Mutating a minibinder against a Cytophagales phospholipase/carboxylesterase/thioesterase domain

The starting design was a 74-residue minibinder that laid strands, loops and a helix against a phospholipase/carboxylesterase/thioesterase domain-containing protein from Cytophagales.

Target sequence: MKVERTAQYSTYGILTSQTENIWWVCHGYGQLARYFLKKFEVLNPQKNFVIAPEALSHFYLKGHQRVGASWMTKEDRLHEIEDYLSYLNTLYEQVCQQDAFPKKAKSLVLGFSQGVATAVRWVYDQKISFDHLVMWAGGFPPDVDFSKTQTVLANKSLSFVYGLQDELITTKQFETERQRMLEKQISPKVVTFEGKHELNGEILQRMIE

Starting design: MPSLDFNRVVSEFEHDGYRIQLLRNGFGQSLILVTDEDGDEYLFKTFEELPPEDFREKGIKVLRYALEQAEENR

Here is the predicted structure of the unmutated complex.
């Protein structure tokens, strides 16, 4: 049974006709959009407009003292994917309909950790336009229709970004994931940095160069 | 199409009052689930089937990350 629900998103920067880069950024498991968005404050807010959708499933963390959000849990994953894709597509249309929306801006779709699968499924749904897909500390979901790869990714920038000291996913595991992408004819640019399972401000600024 | 759901518990152990479980889905992906005595606290999905000899060490790292992540939401 389908129902309507209220979804939230946060923004950083000012959307004007002078905006050069539009970022759509999908957070990881247990994060909230407003805190995730703080990681992007290294970007010039007059040139960059960052939209952080918040995942639909909210739950308690740390003995009910904190709240986190997730794109999905261990169960009912196909319905959760359908629901968040519908939500993300609606958000995209609403933002793009604004009178101030720049006609020449570059568009980046970024996923962090769990949010990588969300970002990839979103671009593979083929309802949005983008120039650059950034997969940060996460990999390609196995359930996308890979026959669409050439149509979805042709003439797009594709970045695979991770920290060399990531304790959750080793460098060897990232290299294994890169090889799986190559087997599916997906050739990302690999970008590494000195750091753990985290965003890096210097590397974020490189995504728009 | 294989199931995306993580319906099978492959292994588990307890550490510092948390239950740490390794689950599998139909695509061969592994999920580490960290819960306390009252409920779920954190999920972490890996890219591939996690070798059993690596599960205990990675599970403890996932627990530490989960606790740190909860502190960032304030």
């Amino acid at each position: 049974m389908k129902v309507e629900r209220t979804a939230q998103y946060s923004t950083y920067g000012i959307l004007t006709s002078q905006t050069e880069n539009i970022w759509w950024v999908c957070h990881g498991y247990g994060q909230l959009a407003r805190y995730f968005l703080k990681k992007f404050e290294v970007l010039n807010p007059q040139k960059n407009f960052v939209i952080a959708p918040e995942a639909l499933s909210h739950f308690y963390l740390k003995g009910h003292q904190r709240v986190g959000a997730s794109w999905m849990t261990k169960e009912d994953r196909l319905h959760e994917i359908e629901d968040y894709l519908s939500y993300l597509n609606t958000l995209y249309e609403q933002v793009c309909q604004q009178d101030a929306f720049p006609k020449k801006a570059k568009s980046l779709v970024l996923g962090f950790s769990q949010g990588v699968a969300t970002a990839v499924r979103w671009v593979y749904d083929q309802k949005i336009s983008f120039d650059h897909l950034v997969m940060w500390a996460g990999g390609f979901p196995p359930d996308v229709d890979f026959s669409k790869t050439q149509t979805v990714l042709a003439n797009k920038s594709l970045s695979f970004v991770y920290g060399l000291q990531d304790e959750l996913i080793t460098t060897k595991q990232f290299e294994t994931e890169r090889q799986r992408m190559l087997e599916k004819q997906i050739s990302p640019k690999v970008v590494t940095f000195e750091g753990k399972h985290e965003l890096n401000g210097e590397i974020l600024q490189r995504m728009i160069e | 199409m294989p199931s995306l759901d993580f319906n099978r518990v492959v292994s588990e152990f307890e550490h510092d009052g948390y239950r740490i479980q390794l689950l599998r889905n139909g695509f061969g992906q592994s999920l580490i689930l960290v819960t306390d005595e009252d409920g779920d606290e954190y999920l972490f999905k890996t890219f591939e089937e996690l070798p059993p000899e690596d599960f205990r060490e990675k599970g403890i790292k996932v627990l530490r990350y989960a606790l740190e992540q909860a502190e960032e939401n304030r």

The binder's N-terminal loop, Leu4 to Phe6, ran along target Lys74 to Leu78. Its fourth strand reached from target Tyr29 to Leu168 and His197, the following loop rested near target Gly139, and the helix stretched from target Leu168 toward Lys62. All structures and effects described here were computed from predicted interfaces, not measured.

1. Phe6 to Pro was paired with Arg74 to Tyr. Phe6 had packed against target Lys74 and Arg77 and shared a backbone hydrogen bond with that lysine; Arg74 had lain beside the like-charged target Arg66. The variant was predicted to bind far worse than the starting design, which remained the reference. Tyr74 still met target Arg66, but Pro6 came away and neighbouring hydrogen bonds broke. Proline lacks a backbone NH, which may have helped unseat the loop.

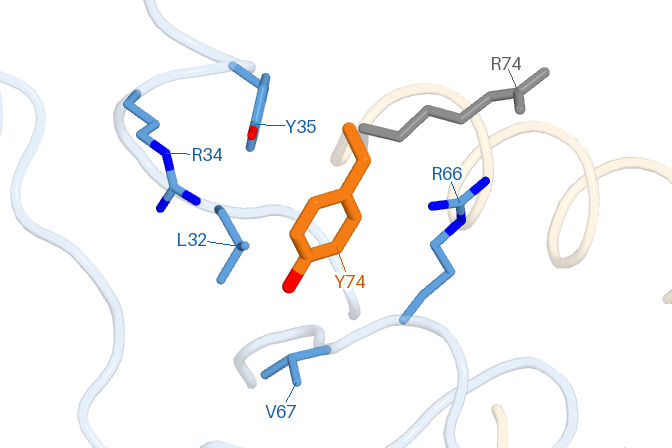
Arg74 to Tyr near target Tyr35 and Arg66, with the old side chain gray, the new one orange and target residues blue. These views use one predicted model apiece and draw its polar contacts as dashes; a bond that most other predictions lack is treated as absent in the text.

2. Leu4 to Asn and Tyr65 to Ser replaced residues lying against target Arg77, Leu78 and Asp143, and target Leu168 and His197, respectively. The predicted effect was strongly negative. Asn4 added hydrogen bonds to target Arg77 and Asp143 but left Leu78, and Ser65 fell short of target His197. The new polar bonds probably did not repay the lost packing.

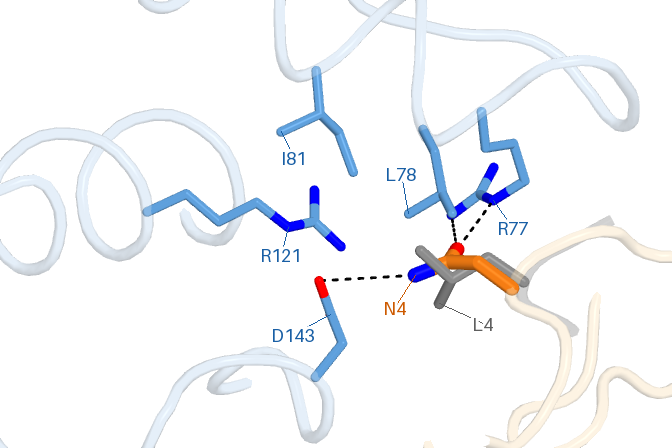
Leu4 to Asn among target Arg77, Leu78 and Asp143.

3. This trial combined Asp5 to Trp, Ala70 to Asn, Glu72 to Val and Arg74 to Met. Asp5 had hydrogen-bonded to the backbone of target Asp76 and Arg77; Ala70 had touched target Leu61, Glu72 had grazed target Tyr35 and Lys39, and Arg74 had met target Arg66. By the model, binding became much less likely. No reliable placement emerged, though tryptophan's inability to accept aspartate's hydrogen bonds may have contributed.

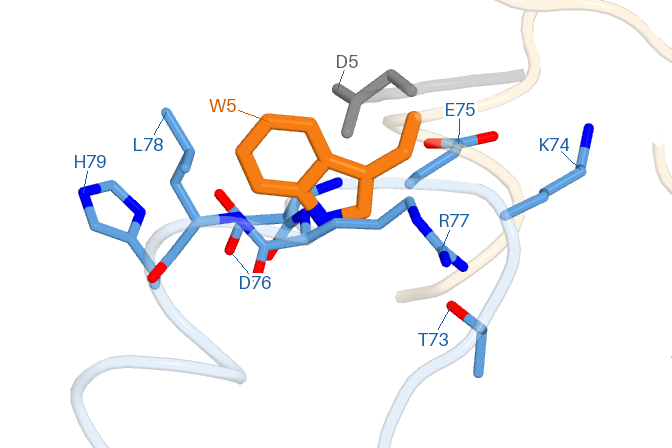
Asp5 to Trp, overlaid on the earlier pose, beside target Glu75, Asp76 and Arg77.

4. Leu31 to Tyr came with Phe47 to Tyr. Leu31 had touched target Lys74, while Phe47 had nestled among target Gly138, Gly139, Ile169 and Phe174. The pair was predicted to bind far worse, and its position was uncertain. The bulkier strand residue or a poorly accommodated hydroxyl on the loop could have been responsible.

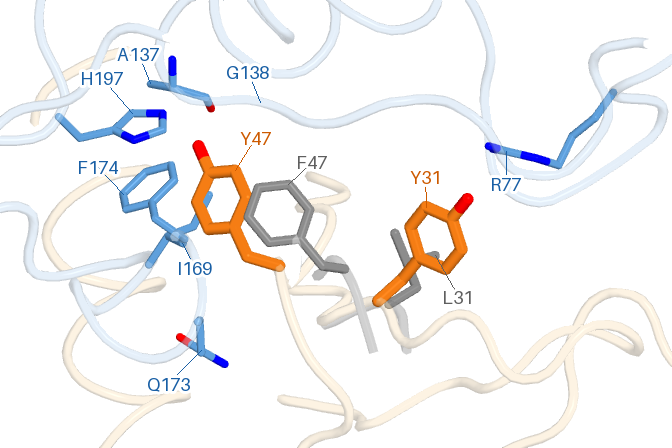
Phe47 to Tyr and Leu31 to Tyr, overlaid on the earlier pose, with target Arg77, Gly138, Ile169 and Phe174.

5. The mutations were Asp40 to Glu, Phe44 to Ser, Glu48 to Asp and Leu67 to Val. Asp40 had brushed target Tyr60, and Phe44 had covered target Leu168, Ile169 and His197. Glu48 had formed a salt bridge with target Arg180, and Leu67 had touched target Lys62. A large negative effect was predicted, with no trustworthy pose. Removing the Phe44 ring from a largely nonpolar patch was one plausible cause.

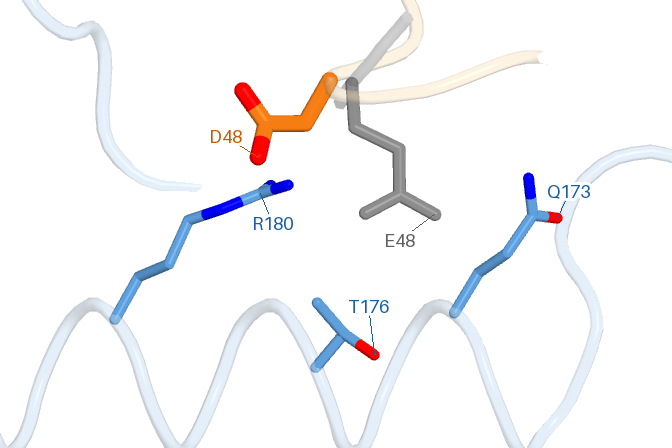
Glu48 to Asp, overlaid on the earlier pose, near target Gln173 and Arg180.

6. Leu43 to Gln and Arg74 to Gln changed a strand residue lying on target Tyr29 and Thr73 and the terminal residue beside target Arg66. This design was predicted to bind better and became the reference, with both mutations carried forward. Gln43 stayed on target Tyr29, Gln74 hydrogen-bonded to target Arg66, and binder Asp36, Asp38 and Asp40 gained contacts around target Tyr60 and Gly63. Relief of charge repulsion may have helped, although neither mutation was tested alone.

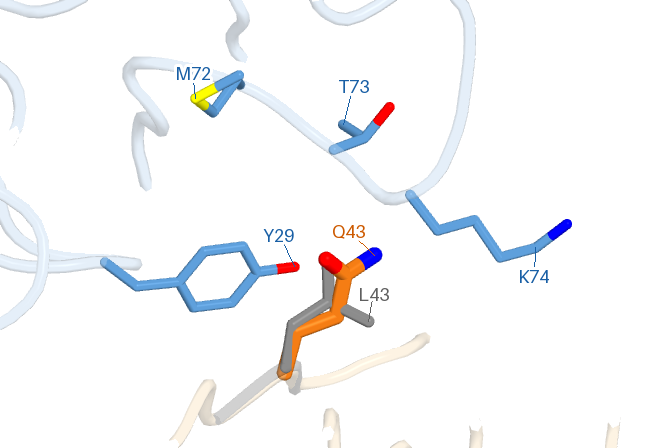
Leu43 to Gln beside target Tyr29, Thr73 and Lys74.

7. Phe6 to Asn, Gln43 to Gly, Gln69 to Ile and Gln74 to Met were made together. Phe6 had held target Lys74 and Arg77, Gln43 had rested on target Tyr29, and the other glutamines had hydrogen-bonded to target Gln31 and Arg66, respectively. The model made this variant much less likely to bind. Ile69 and Met74 offered only packing, Gly43 scarcely reached the target, and Asn6 lost its hold. The N-terminal loop again loosened, suggesting that it needed the phenyl ring.

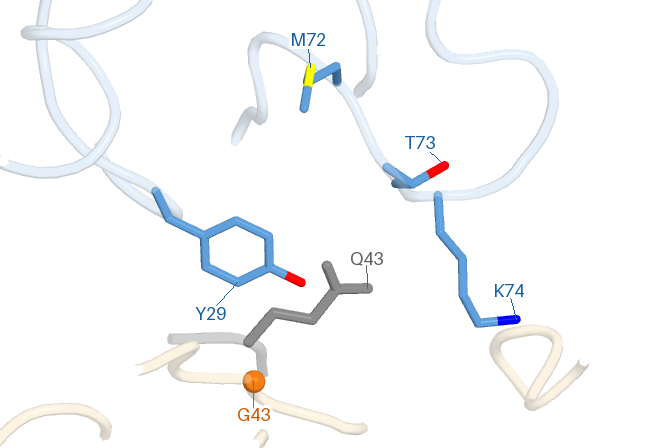
Gln43 to Gly with target Tyr29, Met72 and Thr73.

8. Leu31 to Phe accompanied Phe47 to His. Leu31 had only skimmed target Lys74 in this reference, while Phe47 had sat against target Gly138, Gly139, Ile169 and Phe174. The predicted effect was strongly negative. The binder could not be placed with confidence, so no contacts explained the result.

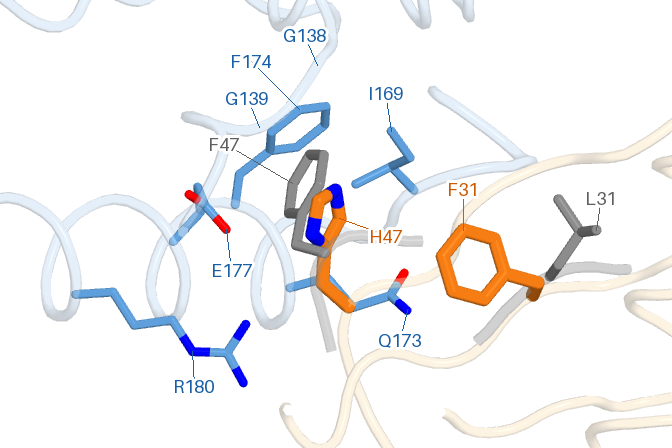
Phe47 to His and Leu31 to Phe, with target Gly138, Ile169 and Phe174.

9. This trial brought Phe6 to Val, Leu23 to Tyr, Asp38 to Tyr and Glu41 to Asp. Phe6 had gripped target Lys74, which Leu23 had just grazed; Asp38 had touched target Gly63, and Glu41 had brushed target Tyr29. The design was predicted to bind far worse. Tyr23 packed against target Lys74, Tyr38 reached target His64 and Asp41 hydrogen-bonded to target Tyr29, but Val6 disengaged. Weakened N-terminal contacts probably outweighed those additions.

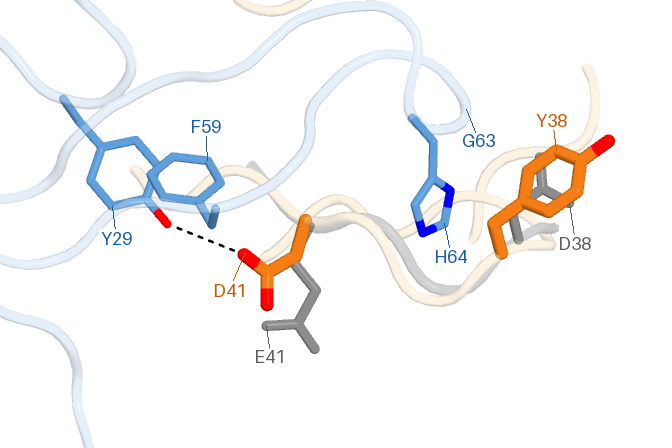
Glu41 to Asp and Asp38 to Tyr near target Tyr29, Gly63 and His64.

10. Leu33 to Lys, Asp40 to Leu, Gln69 to Tyr and Glu71 to Asp were combined. Leu33 had lightly touched target Lys74, and Asp40 had hydrogen-bonded to target Gly63 and His64. Gln69 had bonded to target Gln31, and Glu71 had formed salt bridges with target Lys62 and Arg66. Binding was much less likely, by the model. Without a dependable pose, disruption of these polar contacts remained only a possible reason.

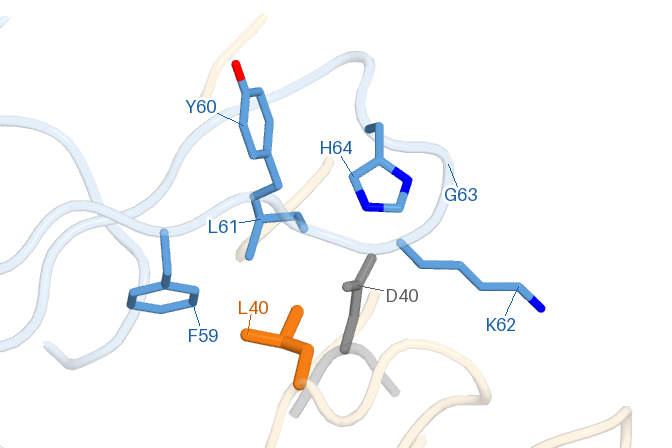
Asp40 to Leu against target Phe59 through His64.

11. Asp38 to Ser and Asp40 to Asn removed two acids, the first touching target Gly63, the second hydrogen-bonded to target Gly63 and His64. The predicted effect was negative. Ser38 hardly met target His64, and Asn40 kept only its packing on target Tyr60. The lost hydrogen bonds, with nothing gained in return, were a likely cost.

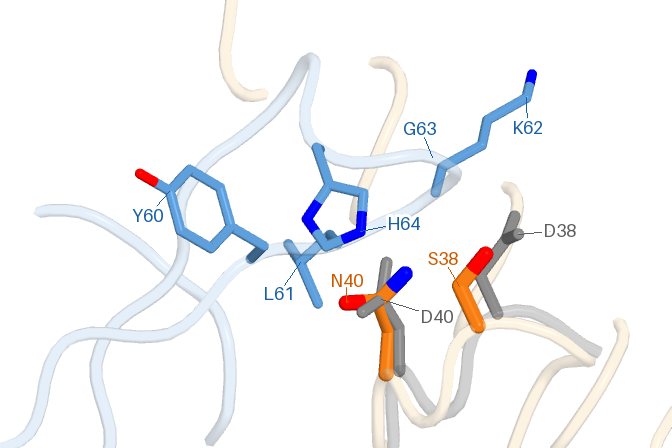
Asp40 to Asn and Asp38 to Ser beside target Tyr60 through His64.

12. Asp40 to Asn was joined by Lys45 to Asp, Glu48 to Leu and Lys58 to Arg. Asp40 had bonded to target Gly63 and His64, and Lys45 had sat near the like-charged target Arg77. Glu48 had paired with target Arg180, and Lys58 had hydrogen-bonded to target Gln173 and the Leu168 backbone. The variant was more likely to bind, by the model, and all four mutations passed into the new reference. Asp45 formed a salt bridge with target Arg77 and a hydrogen bond to target Gln114. Leu48 leaned on target Glu177, Arg58 kept the lysine's contacts, and Asn40 let go. Turning repulsion into attraction at position 45 was the most appealing explanation, though that mutation was not isolated.

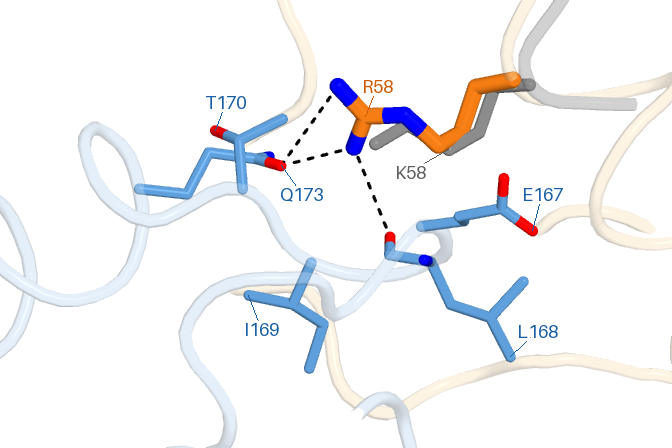
Lys58 to Arg near target Glu167, Leu168 and Gln173.

13. Phe47 to Asp came with Leu48 to Thr. Phe47 by now only skimmed target Leu168, Ile169 and Gln173, while Leu48 lay on target Glu177. The pair was predicted to bind worse. Asp47 made salt bridges with target Arg77 and Arg121, and Thr48 stayed on target Glu177, but binder Leu33 and Gln43 lost contacts with target Lys74. That rearrangement, or stripping water from the new charge, may have cost more than the bridges returned.

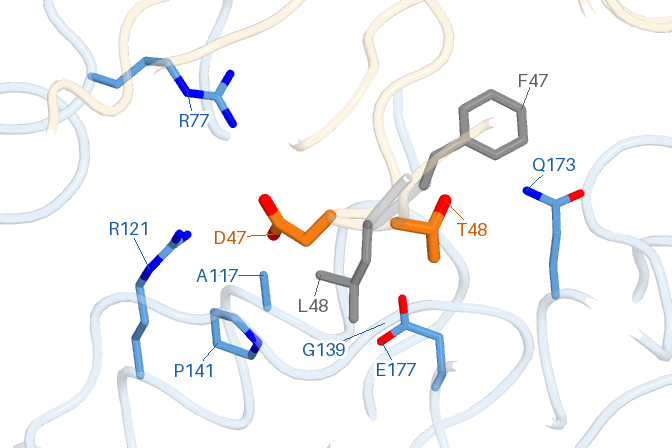
Phe47 to Asp and Leu48 to Thr, the old binder overlaid on the new pose, with target Arg77, Arg121 and Glu177.

14. Phe27 to Asp and Ala70 to Gln altered a loop residue resting on target Pro142 and Asp143 and a helix residue just reaching target Lys62 and Arg66. By the model, binding became less likely. Gln70 packed against target Leu61 and Lys62, but Asp27 made no lasting contact. An acid was presumably a poor substitute for a ring beside proline and another acid.

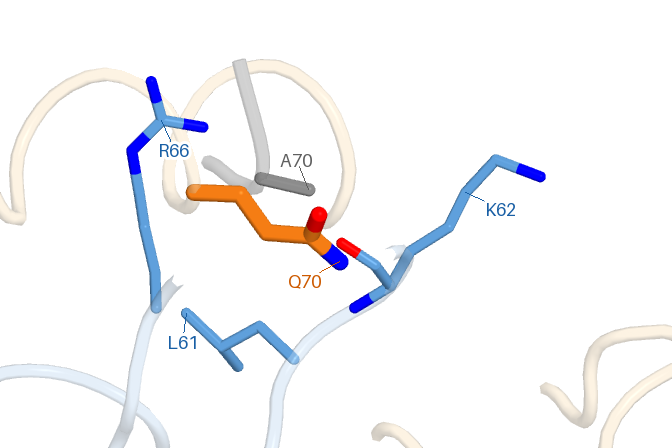
Ala70 to Gln with target Leu61, Lys62 and Arg66.

15. Asp45 to Pro was tried with Gln74 to Arg. Asp45 had engaged target Arg77 and Gln114, and Gln74 had lain against target Arg66. The predicted effect was negative. Pro45 only grazed target Gln114, and Arg74 put positive charge back beside target Arg66, so both sites probably suffered electrostatically.

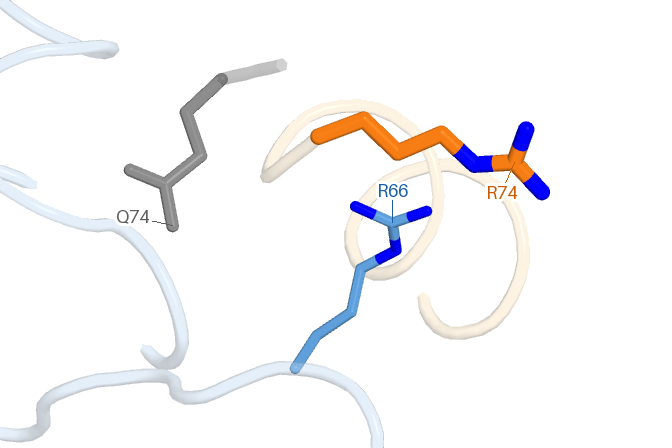
Gln74 to Arg beside target Arg66, the old binder overlaid on the new pose.

16. Gln43 to Val and Phe44 to Met changed adjacent strand residues. Gln43 had touched target Tyr29 and Thr73 and bonded to the target Lys74 backbone; Phe44 had covered target Leu168, Ile169 and His197. The variant was predicted to bind worse. Val43 gained a backbone hydrogen bond to target Tyr29 but lost its other partners, and Met44 kept only target Leu168. Narrower coverage was the likely reason.

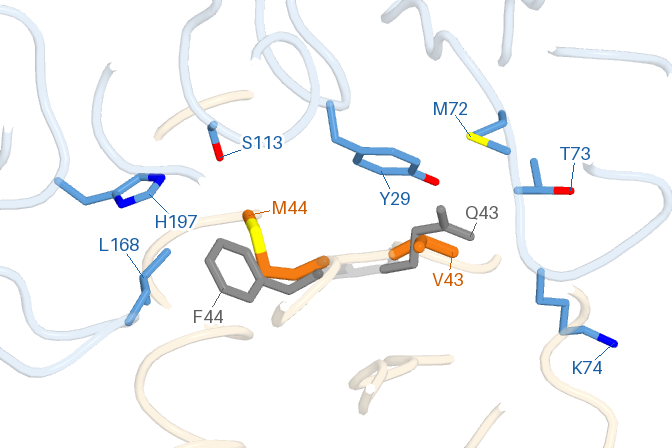
Phe44 to Met and Gln43 to Val among target Tyr29, Lys74, Leu168 and His197.

17. The mutations were Leu4 to Met, Leu50 to Glu, Leu67 to Lys and Glu71 to Arg. Leu4 had packed against target Arg77, Leu78 and Asp143. Leu50 and Glu71 had brushed target Gln173 and Arg66, respectively, and Leu67 had lacked a consistent partner. A strongly negative effect was predicted. Met4 kept the leucine's contacts, Glu50 hydrogen-bonded to target Gln173, and Lys67 and Arg71 stayed peripheral. The contacts did not explain so large a drop.

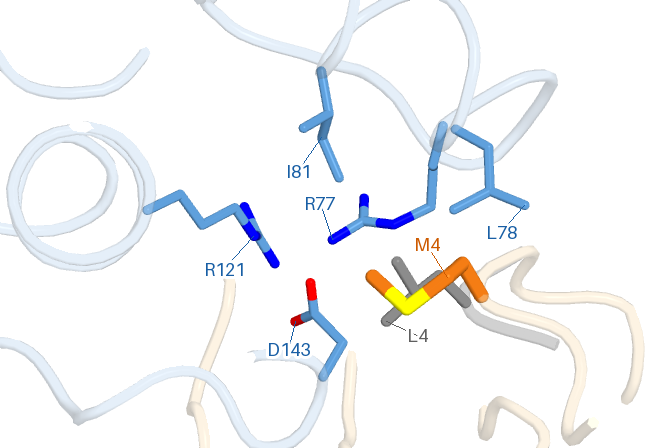
Leu4 to Met among target Arg77, Leu78 and Asp143.

18. Asp5 to Thr, Leu31 to Gln, Asp45 to Thr and Arg58 to Ser were made together. In that order, the old residues had engaged the target at the Asp76 and Arg77 backbone, at Lys74, at Arg77 and Gln114, and at Leu168 and Gln173. The design was predicted to bind far worse. All four replacements made faint contact at most, and binder Phe6 lost its hold on target Lys74. Several anchors had probably been removed at once.

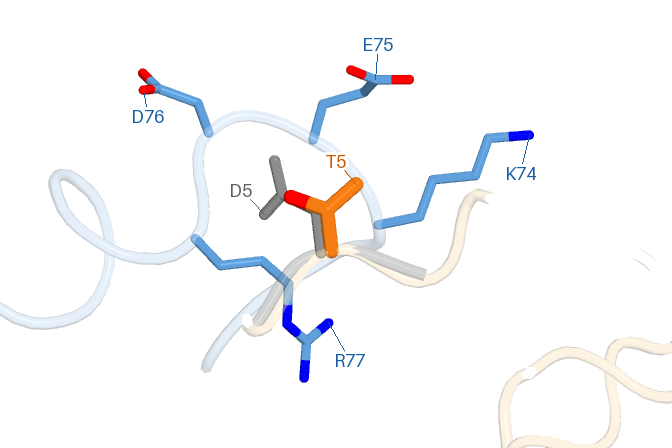
Asp5 to Thr beside target Lys74 through Arg77.

The best design came from trial 12 and was predicted to bind far better than the start, with a confidently modelled interface. It carried Asp40 to Asn, Leu43 to Gln, Lys45 to Asp, Glu48 to Leu, Lys58 to Arg and Arg74 to Gln.

Final design: MPSLDFNRVVSEFEHDGYRIQLLRNGFGQSLILVTDEDGNEYQFDTFLELPPEDFRERGIKVLRYALEQAEENQ

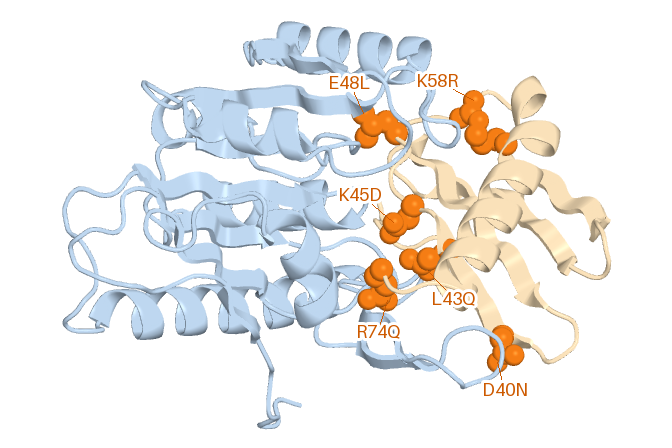
The final complex, with the target pale blue, the binder pale orange and side chains that differ from the start as orange spheres.

Because mutations always came in groups, each positional preference was an inference. The predictions favored an intact N-terminal loop along target Lys74 to Leu78, with leucine at binder position 4, a hydrogen-bond-accepting aspartate at 5 and phenylalanine at 6. They also favored aromatic rings at binder positions 44 and 65, over target Leu168 and His197, and at 27, against target Pro142. The preferred polar residues on the binder were glutamine at 43, an acid at 45 facing target Arg77, a long basic hydrogen-bond donor at 58 and a neutral amide at 74. The things to avoid were positive charge beside target Arg77 or Arg66, replacing binder Phe47 with more polar residues, and giving up established nonpolar packing for extra hydrogen bonds or salt bridges.